# Shaping a nanobody against an ArnR1-like winged helix domain

A histidine projects from a helix of the target, between an isoleucine and a nearby proline. The target is an archaeal ArnR1-like winged helix-turn-helix domain-containing protein, and the binder is a 119-residue nanobody.

Target sequence: MGEIEKDIARFILRKLVRHRIWMHKHTSIHNLPKCLPDYLKSKKEVRKVIEALLKDGFLLSKPTNYGLEVSLNIEKKKEIEKIIEGNSL

Starting nanobody: EVQLVESGGGVVQPGGSLRLSCAASGFTDNIIVMYWYRQAAGIERELIASIVSSDIIDYVDSVKGRFTISRDNSENTMYLQMNSLRAEDTGLYYCATSYLDDGEIPGVWGQGTLVTVSS

In silico complex, binder last:
Amino acid sequence: MGEIEKDIARFILRKLVRHRIWMHKHTSIHNLPKCLPDYLKSKKEVRKVIEALLKDGFLLSKPTNYGLEVSLNIEKKKEIEKIIEGNSL
Amino acid sequence: EVQLVESGGGVVQPGGSLRLSCAASGFTDNIIVMYWYRQAAGIERELIASIVSSDIIDYVDSVKGRFTISRDNSENTMYLQMNSLRAEDTGLYYCATSYLDDGEIPGVWGQGTLVTVSS
Repeated sequence: MGEIEKDIARFILRKLVRHRIWMHKHTSIHNLPKCLPDYLKSKKEVRKVIEALLKDGFLLSKPTNYGLEVSLNIEKKKEIEKIIEGNSL
Repeated sequence: EVQLVESGGGVVQPGGSLRLSCAASGFTDNIIVMYWYRQAAGIERELIASIVSSDIIDYVDSVKGRFTISRDNSENTMYLQMNSLRAEDTGLYYCATSYLDDGEIPGVWGQGTLVTVSS
């Protein structure tokens, strides 16, 4: 994962942790780019990072009549905290 | 702005198959997830499938194993393959997507394509 992609992941995970979006608390997937500073919002890497966070199990998905919603996976809490601090992939 | 156009609806017998298409045009770079919804007469619109990429796909239980969502990577086109169709699958089928900064409800909708399953 490149440096831009690591930055995108950090911003998304930081915001979700700050708003306590774990397990049963959900937010719409389209809210994830809102976590980013403006210079990152239009990067094509945003979709790839969101896909990776879902594939690697950092985010859990739930389909609803309001669209796809996501939450942080509590089983990945320590790994998420390391990413936010800039200490891990 | 993104525009969505559905096609492929029609009349089929129970047990039959249809393939729906959703063509996206316009400013598509901000699309993260695309959806299929359906609406039967007198019933609220329901999500049936979503796709973030070829690997991140969700279905509701009522269509699992019968419907397959896919996306053509070389085109801005999404497909819904519908097999083993039942009378209760009759309805207007919409594709939908969300812009960045939209609320919880998808903000861009096609006009719909009608699917009728009749014995």

Every structure, gain, loss and tie described here is computed rather than measured. Numbering runs sequentially along each chain, without an antibody scheme.

At the start, the binder's CDR3 loop meets that histidine, target H30, along with target P33 and Y66. CDR1 rests against target I29, I50 and L68, while CDR2 reaches the helix carrying target L54 and the strand carrying target S61 and P63. Binder framework residues Y37 and L47 hold the target loop around N65. Each trial makes one or two swaps in the best design so far and is judged against it.

## Around the target's helices

Introduced into this binder, S98H is predicted to be a neutral change for binding, and it is not kept. In CDR3, histidine lies against target H30 just as serine does. Binder N30 and L100 gain hydrogen bonds, while binder Y37 and L47 lose packing along target P63 to N65, so the changes may offset each other.

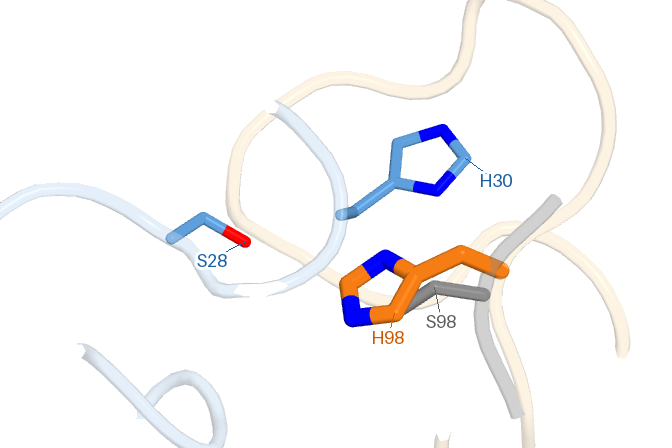
S98H beside target S28 and H30, with the old side chain gray, the new one orange and target residues blue. Dashes in these pictures mark polar contacts in a single prediction; only those that persist from model to model count as bonds in the text.

Predicted affinity following N30G turns out higher, and the swap is carried forward. The CDR1 asparagine has no stable contact, whereas glycine grazes target K43, and binder L100 now packs against that lysine too. Glycine allows backbone shapes that other residues resist, which may help the loop settle.

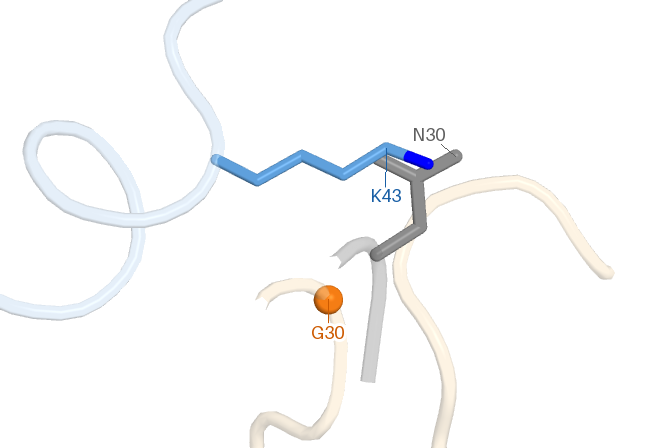
N30G beside target K43.

G107D is a probable impairment in the model, so glycine stays. Neither residue at this CDR3 position holds a lasting contact with the target, and the contacts leave the loss unexplained.

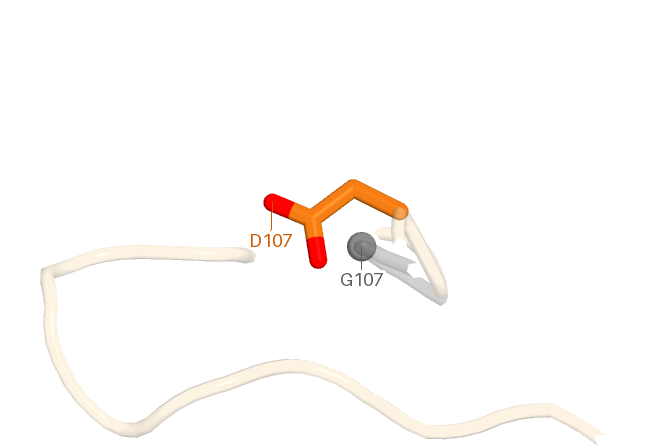
G107D, with no target residue close enough to draw.

In CDR1, V33I is a predicted setback for binding and is dropped. Both side chains rest on target I29 and L68, but binder I32 loses target I29, binder V52 loses target L54, and binder Y37 loses its hydrogen bond to target N65. The extra carbon may nudge apart surfaces that already fit.

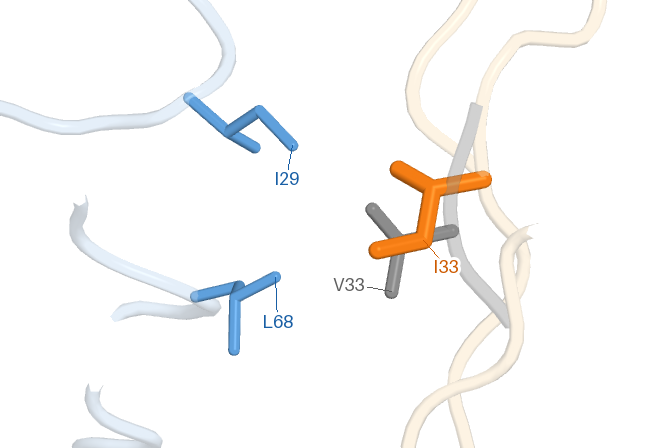
V33I with target I29 and L68.

Computed affinity following I31Y/V52H turns out far lower, and the pair is rejected. Beforehand, I31 in CDR1 only brushes target R47, while V52 in CDR2 sits against target E51 and L54. The variant cannot be placed reliably, so its contacts are unknown. Crowding by the larger rings is plausible, but neither swap can be singled out.

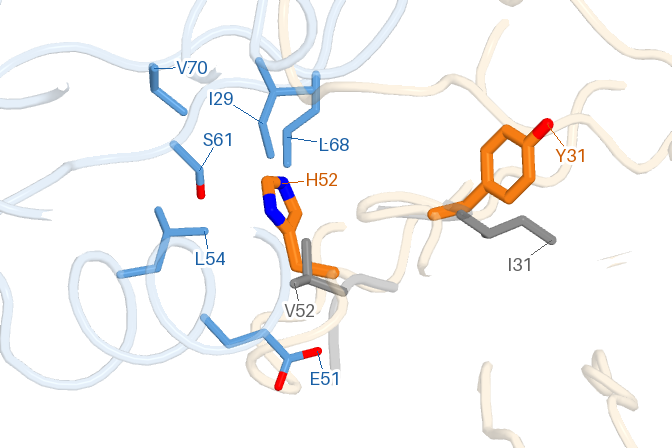
I31Y/V52H laid onto the earlier design's pose, with target I29, E51, L54, S61, L68 and V70.

P106V is modelled as a probable improvement, and it joins the best design so far. This CDR3 position merely trades a faint contact with target Y66 for one with target H30. Its neighbor, binder I105, gains packing against target I29 and P33 and a backbone hydrogen bond to target H30. Removing proline's constraint may let I105 reach this patch, outweighing contacts lost by binder I32 and Y37.

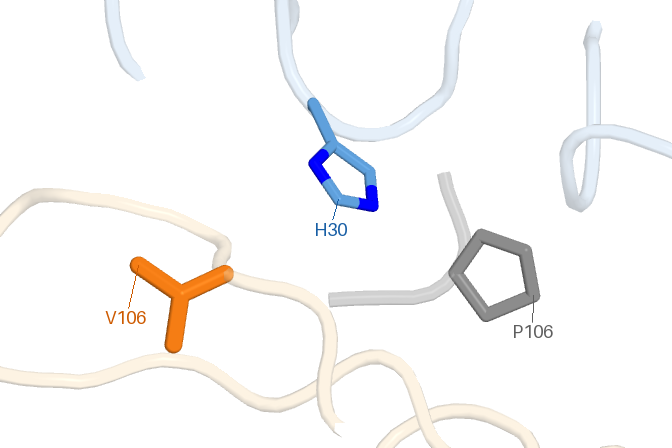
P106V near target H30, with the old binder laid onto the new pose.

## The CDR1 face

Introduced into this binder, Y35M is an expected setback for binding, and tyrosine stays. Its ring covers target G67 and L68, and it hydrogen bonds to the backbone of L68. Methionine keeps only the G67 contact, suggesting that a flexible hydrophobic chain cannot replace a ring with a polar tip.

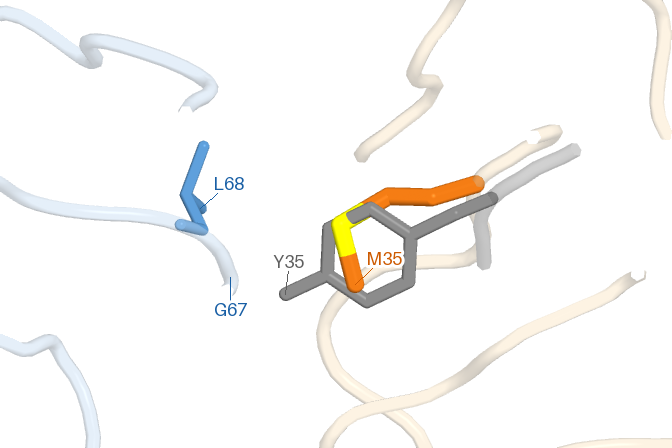
Y35M with target G67 and L68.

Modelled affinity following G30E turns out lower, so the swap is discarded. Glycine lightly touches target R47, and glutamate skims target K44 and R47. An acid looks well suited to these basic residues, but no salt bridge forms, so there may be little to repay the loss of flexibility.

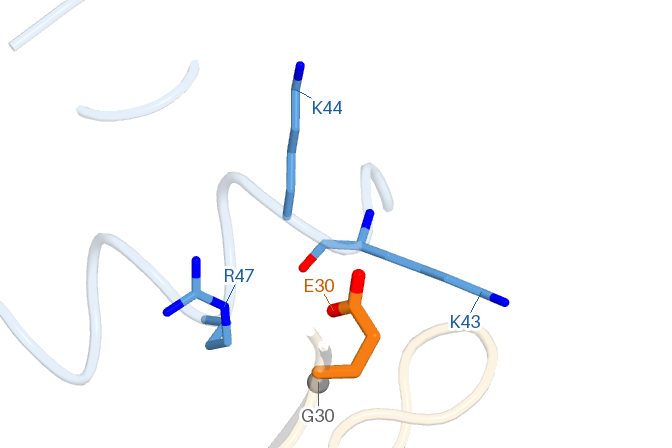
G30E near target K43, K44 and R47.

## The H30 helix and the P63 strand

For S98A/I105P, the prediction is a large impairment, and neither swap is kept. Binder S98 by now hydrogen bonds to target H30, which alanine's side chain cannot do. Proline at 105 retains only a glancing contact with H30, giving up isoleucine's packing against target I29, H30 and P33 and its backbone hydrogen bond. The pose also shifts. Either swap, or both, could be responsible.

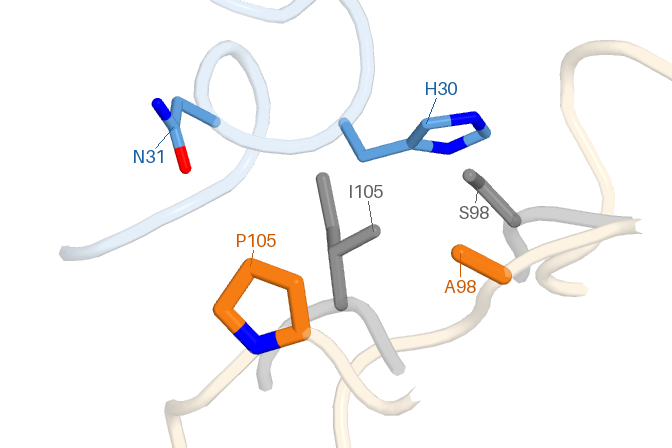
S98A/I105P near target H30 and N31, with the old binder laid onto the new pose.

Introduced together, D58Y/G107D is a predicted improvement for binding, and both swaps are carried forward. In CDR2, tyrosine lies on target P63 as aspartate does, but offers an aromatic face, a common partner for proline. Binder D107 packs against target H30 and hydrogen bonds to it, while binder S98 and I105 give up their hydrogen bonds to that histidine. Neither swap can take sole credit. G107D alone was unfavorable earlier, when it made no stable contact; the intervening P106V may have brought H30 within reach.

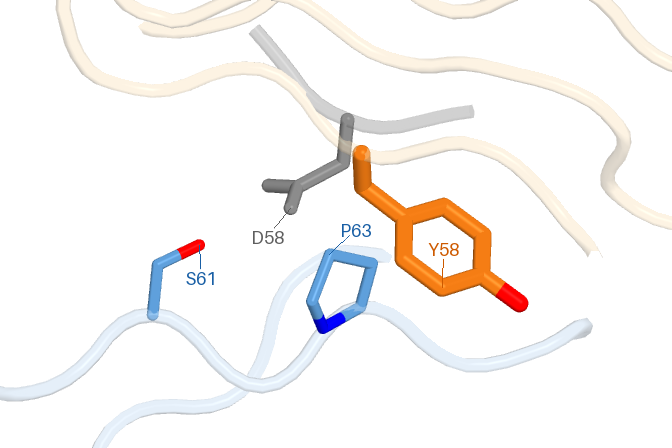
D58Y with target S61 and P63.

Predicted affinity following I105L turns out lower, and isoleucine remains. Leucine meets the same target residues, I29, H30 and P33, and the binder even gains contacts elsewhere. The contacts do not explain the decline, though isoleucine's branching near the backbone may suit this spot better.

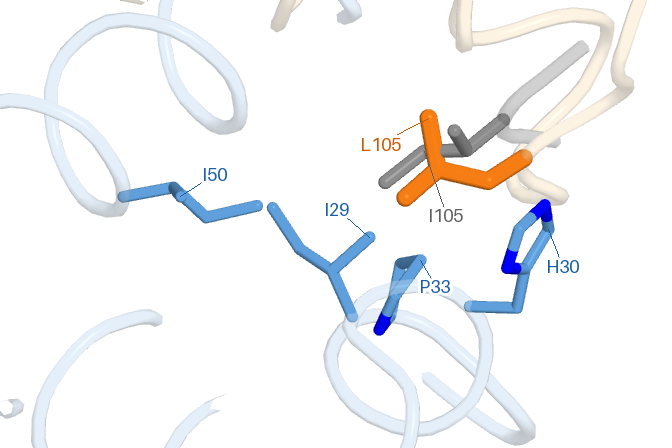
I105L with target I29, H30, P33 and I50.

V52R/S98T comes out as a severe impairment in the model and is set aside. Valine at 52 lightly touches target E51, L54 and L68; arginine leans on L54 and hydrogen bonds to target S61. Position 98 exchanges a faint contact with target H30 for one with I29. Meanwhile, binder I32 loses its packing against target I50, and binder Y35 against target L68. Accommodating arginine may disturb this hydrophobic center, although its effect is not separated from threonine's.

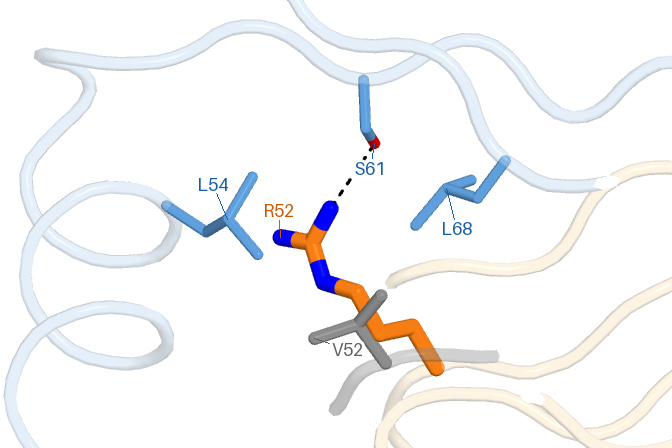
V52R with target L54, S61 and L68.

Introduced into this binder, D107E is a computed setback for binding, so aspartate stays. Glutamate keeps the charge and still rests against target H30, but loses the hydrogen bond to it. Binder I105 regains its own backbone bond to H30 without making up the difference. The longer acid probably positions its carboxylate less well.

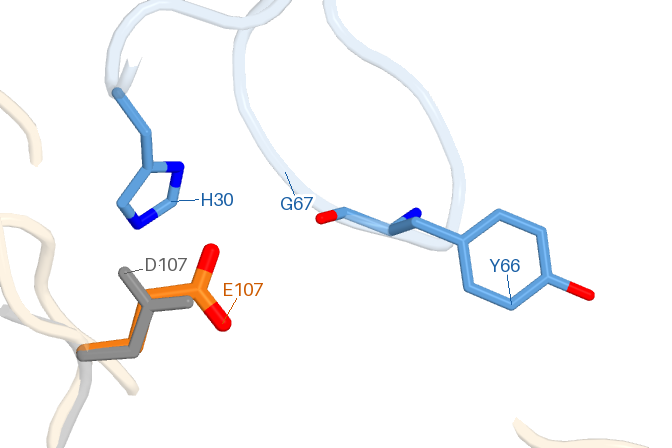
D107E with target H30, Y66 and G67.

Expected affinity following Y58N/D107G turns out far lower, and the pair is dropped. Asparagine still meets target P63 and adds a hydrogen bond to target S61, while glycine hardly reaches target H30. Binder Y37 and S98 also recover hydrogen bonds, so extra bonds alone do not ensure a better design. The loss could stem from the missing ring, the missing aspartate, or both.

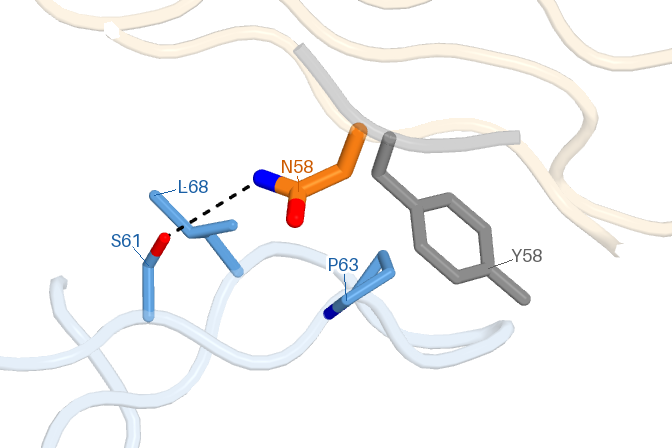
Y58N with target S61, P63 and L68.

## The L68 patch and its flanks

For Y35W/V52F, the model points to a large impairment, and both swaps are rejected. Tryptophan stays on target L68 but loses tyrosine's hydrogen bond and its contact with target G67. Phenylalanine packs against target L54 and L68, which valine only skims, yet binder V33 loses its hold on L68. Together, the larger rings may overfill this patch.

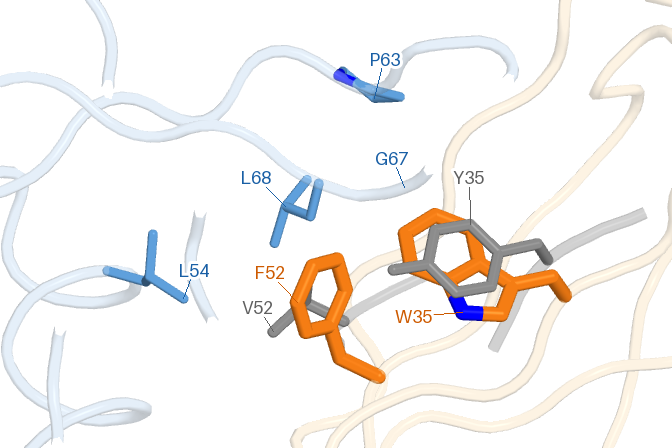
Y35W/V52F with target L54, P63, G67 and L68.

In CDR3, D107P is a major predicted setback for binding and is not kept. Proline loses both the hydrogen bond and the packing with target H30, and binder I32 and L100 come away from target I50 and R47, respectively. It fares worse than glutamate, which retains the packing, although proline's rigid backbone may add to the damage.

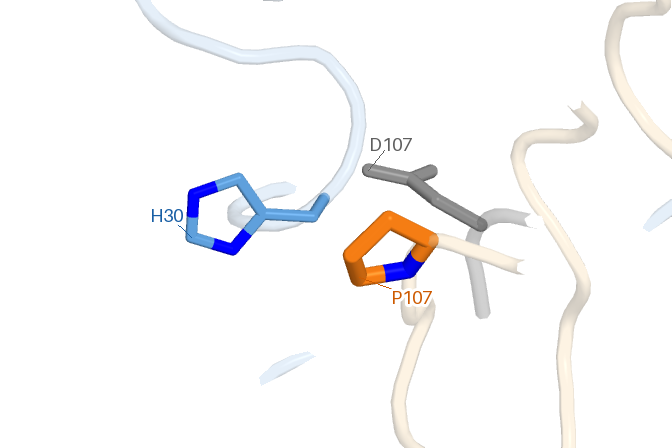
D107P beside target H30.

Computed affinity following G30N turns out essentially unchanged, so glycine stays. Both residues only graze target R47. This swap undoes the earlier N30G at no clear cost, suggesting that glycine's advantage depends on the rest of the binder.

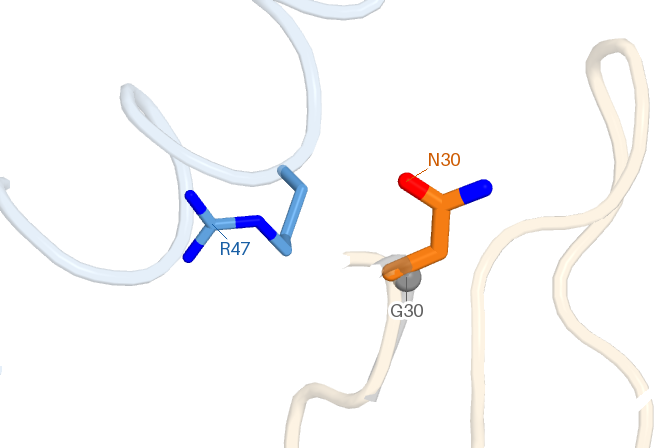
G30N beside target R47.

## The whole interface

The best design overall carries N30G/D58Y/P106V/G107D. It is predicted to bind far better than the starting nanobody, and its interface is modelled with confidence.

Final nanobody: EVQLVESGGGVVQPGGSLRLSCAASGFTDGIIVMYWYRQAAGIERELIASIVSSDIIYYVDSVKGRFTISRDNSENTMYLQMNSLRAEDTGLYYCATSYLDDGEIVDVWGQGTLVTVSS

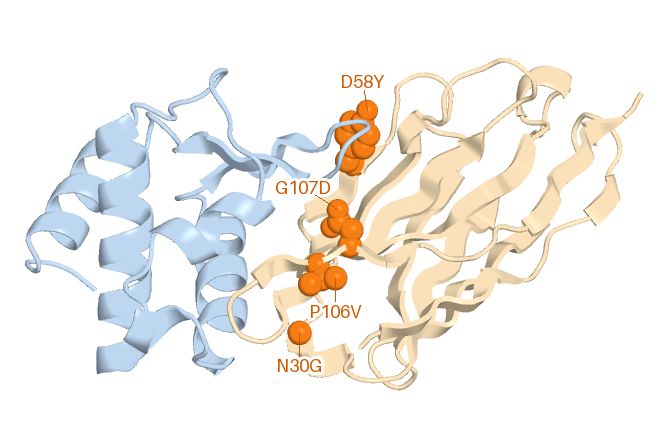
The final complex, with the target pale blue, the binder pale orange and side chains that differ from the start as orange spheres.

Around target H30, the predictions favor isoleucine at binder 105 to cover target I29 and P33, and aspartate at binder 107 to hydrogen bond with the histidine. Valine is preferred to proline at binder 106 and may position both neighbors. Even the conservative swaps I105L and D107E are disfavored.

At the center, they favor tyrosine at binder 35, bonded to the backbone of target L68, with compact valines at binder 33 and 52. Binder I32 and I56 supply further packing against target I50 and L54, and binder Y37 and L47 hold the target's N65 loop, though none of these four is varied. Tyrosine at binder 58, lying on target P63, is favored in combination with binder D107. Binder position 30 accepts glycine or asparagine in the final setting, but glutamate fares worse where it is tried.

The predictions argue against proline at binder 107 and, on the evidence of paired swaps only, against proline at 105 or bulky side chains at 52. Overall, this target appears to reward closely fitted hydrophobic side chains and well-placed hydrogen bonds more than added bulk.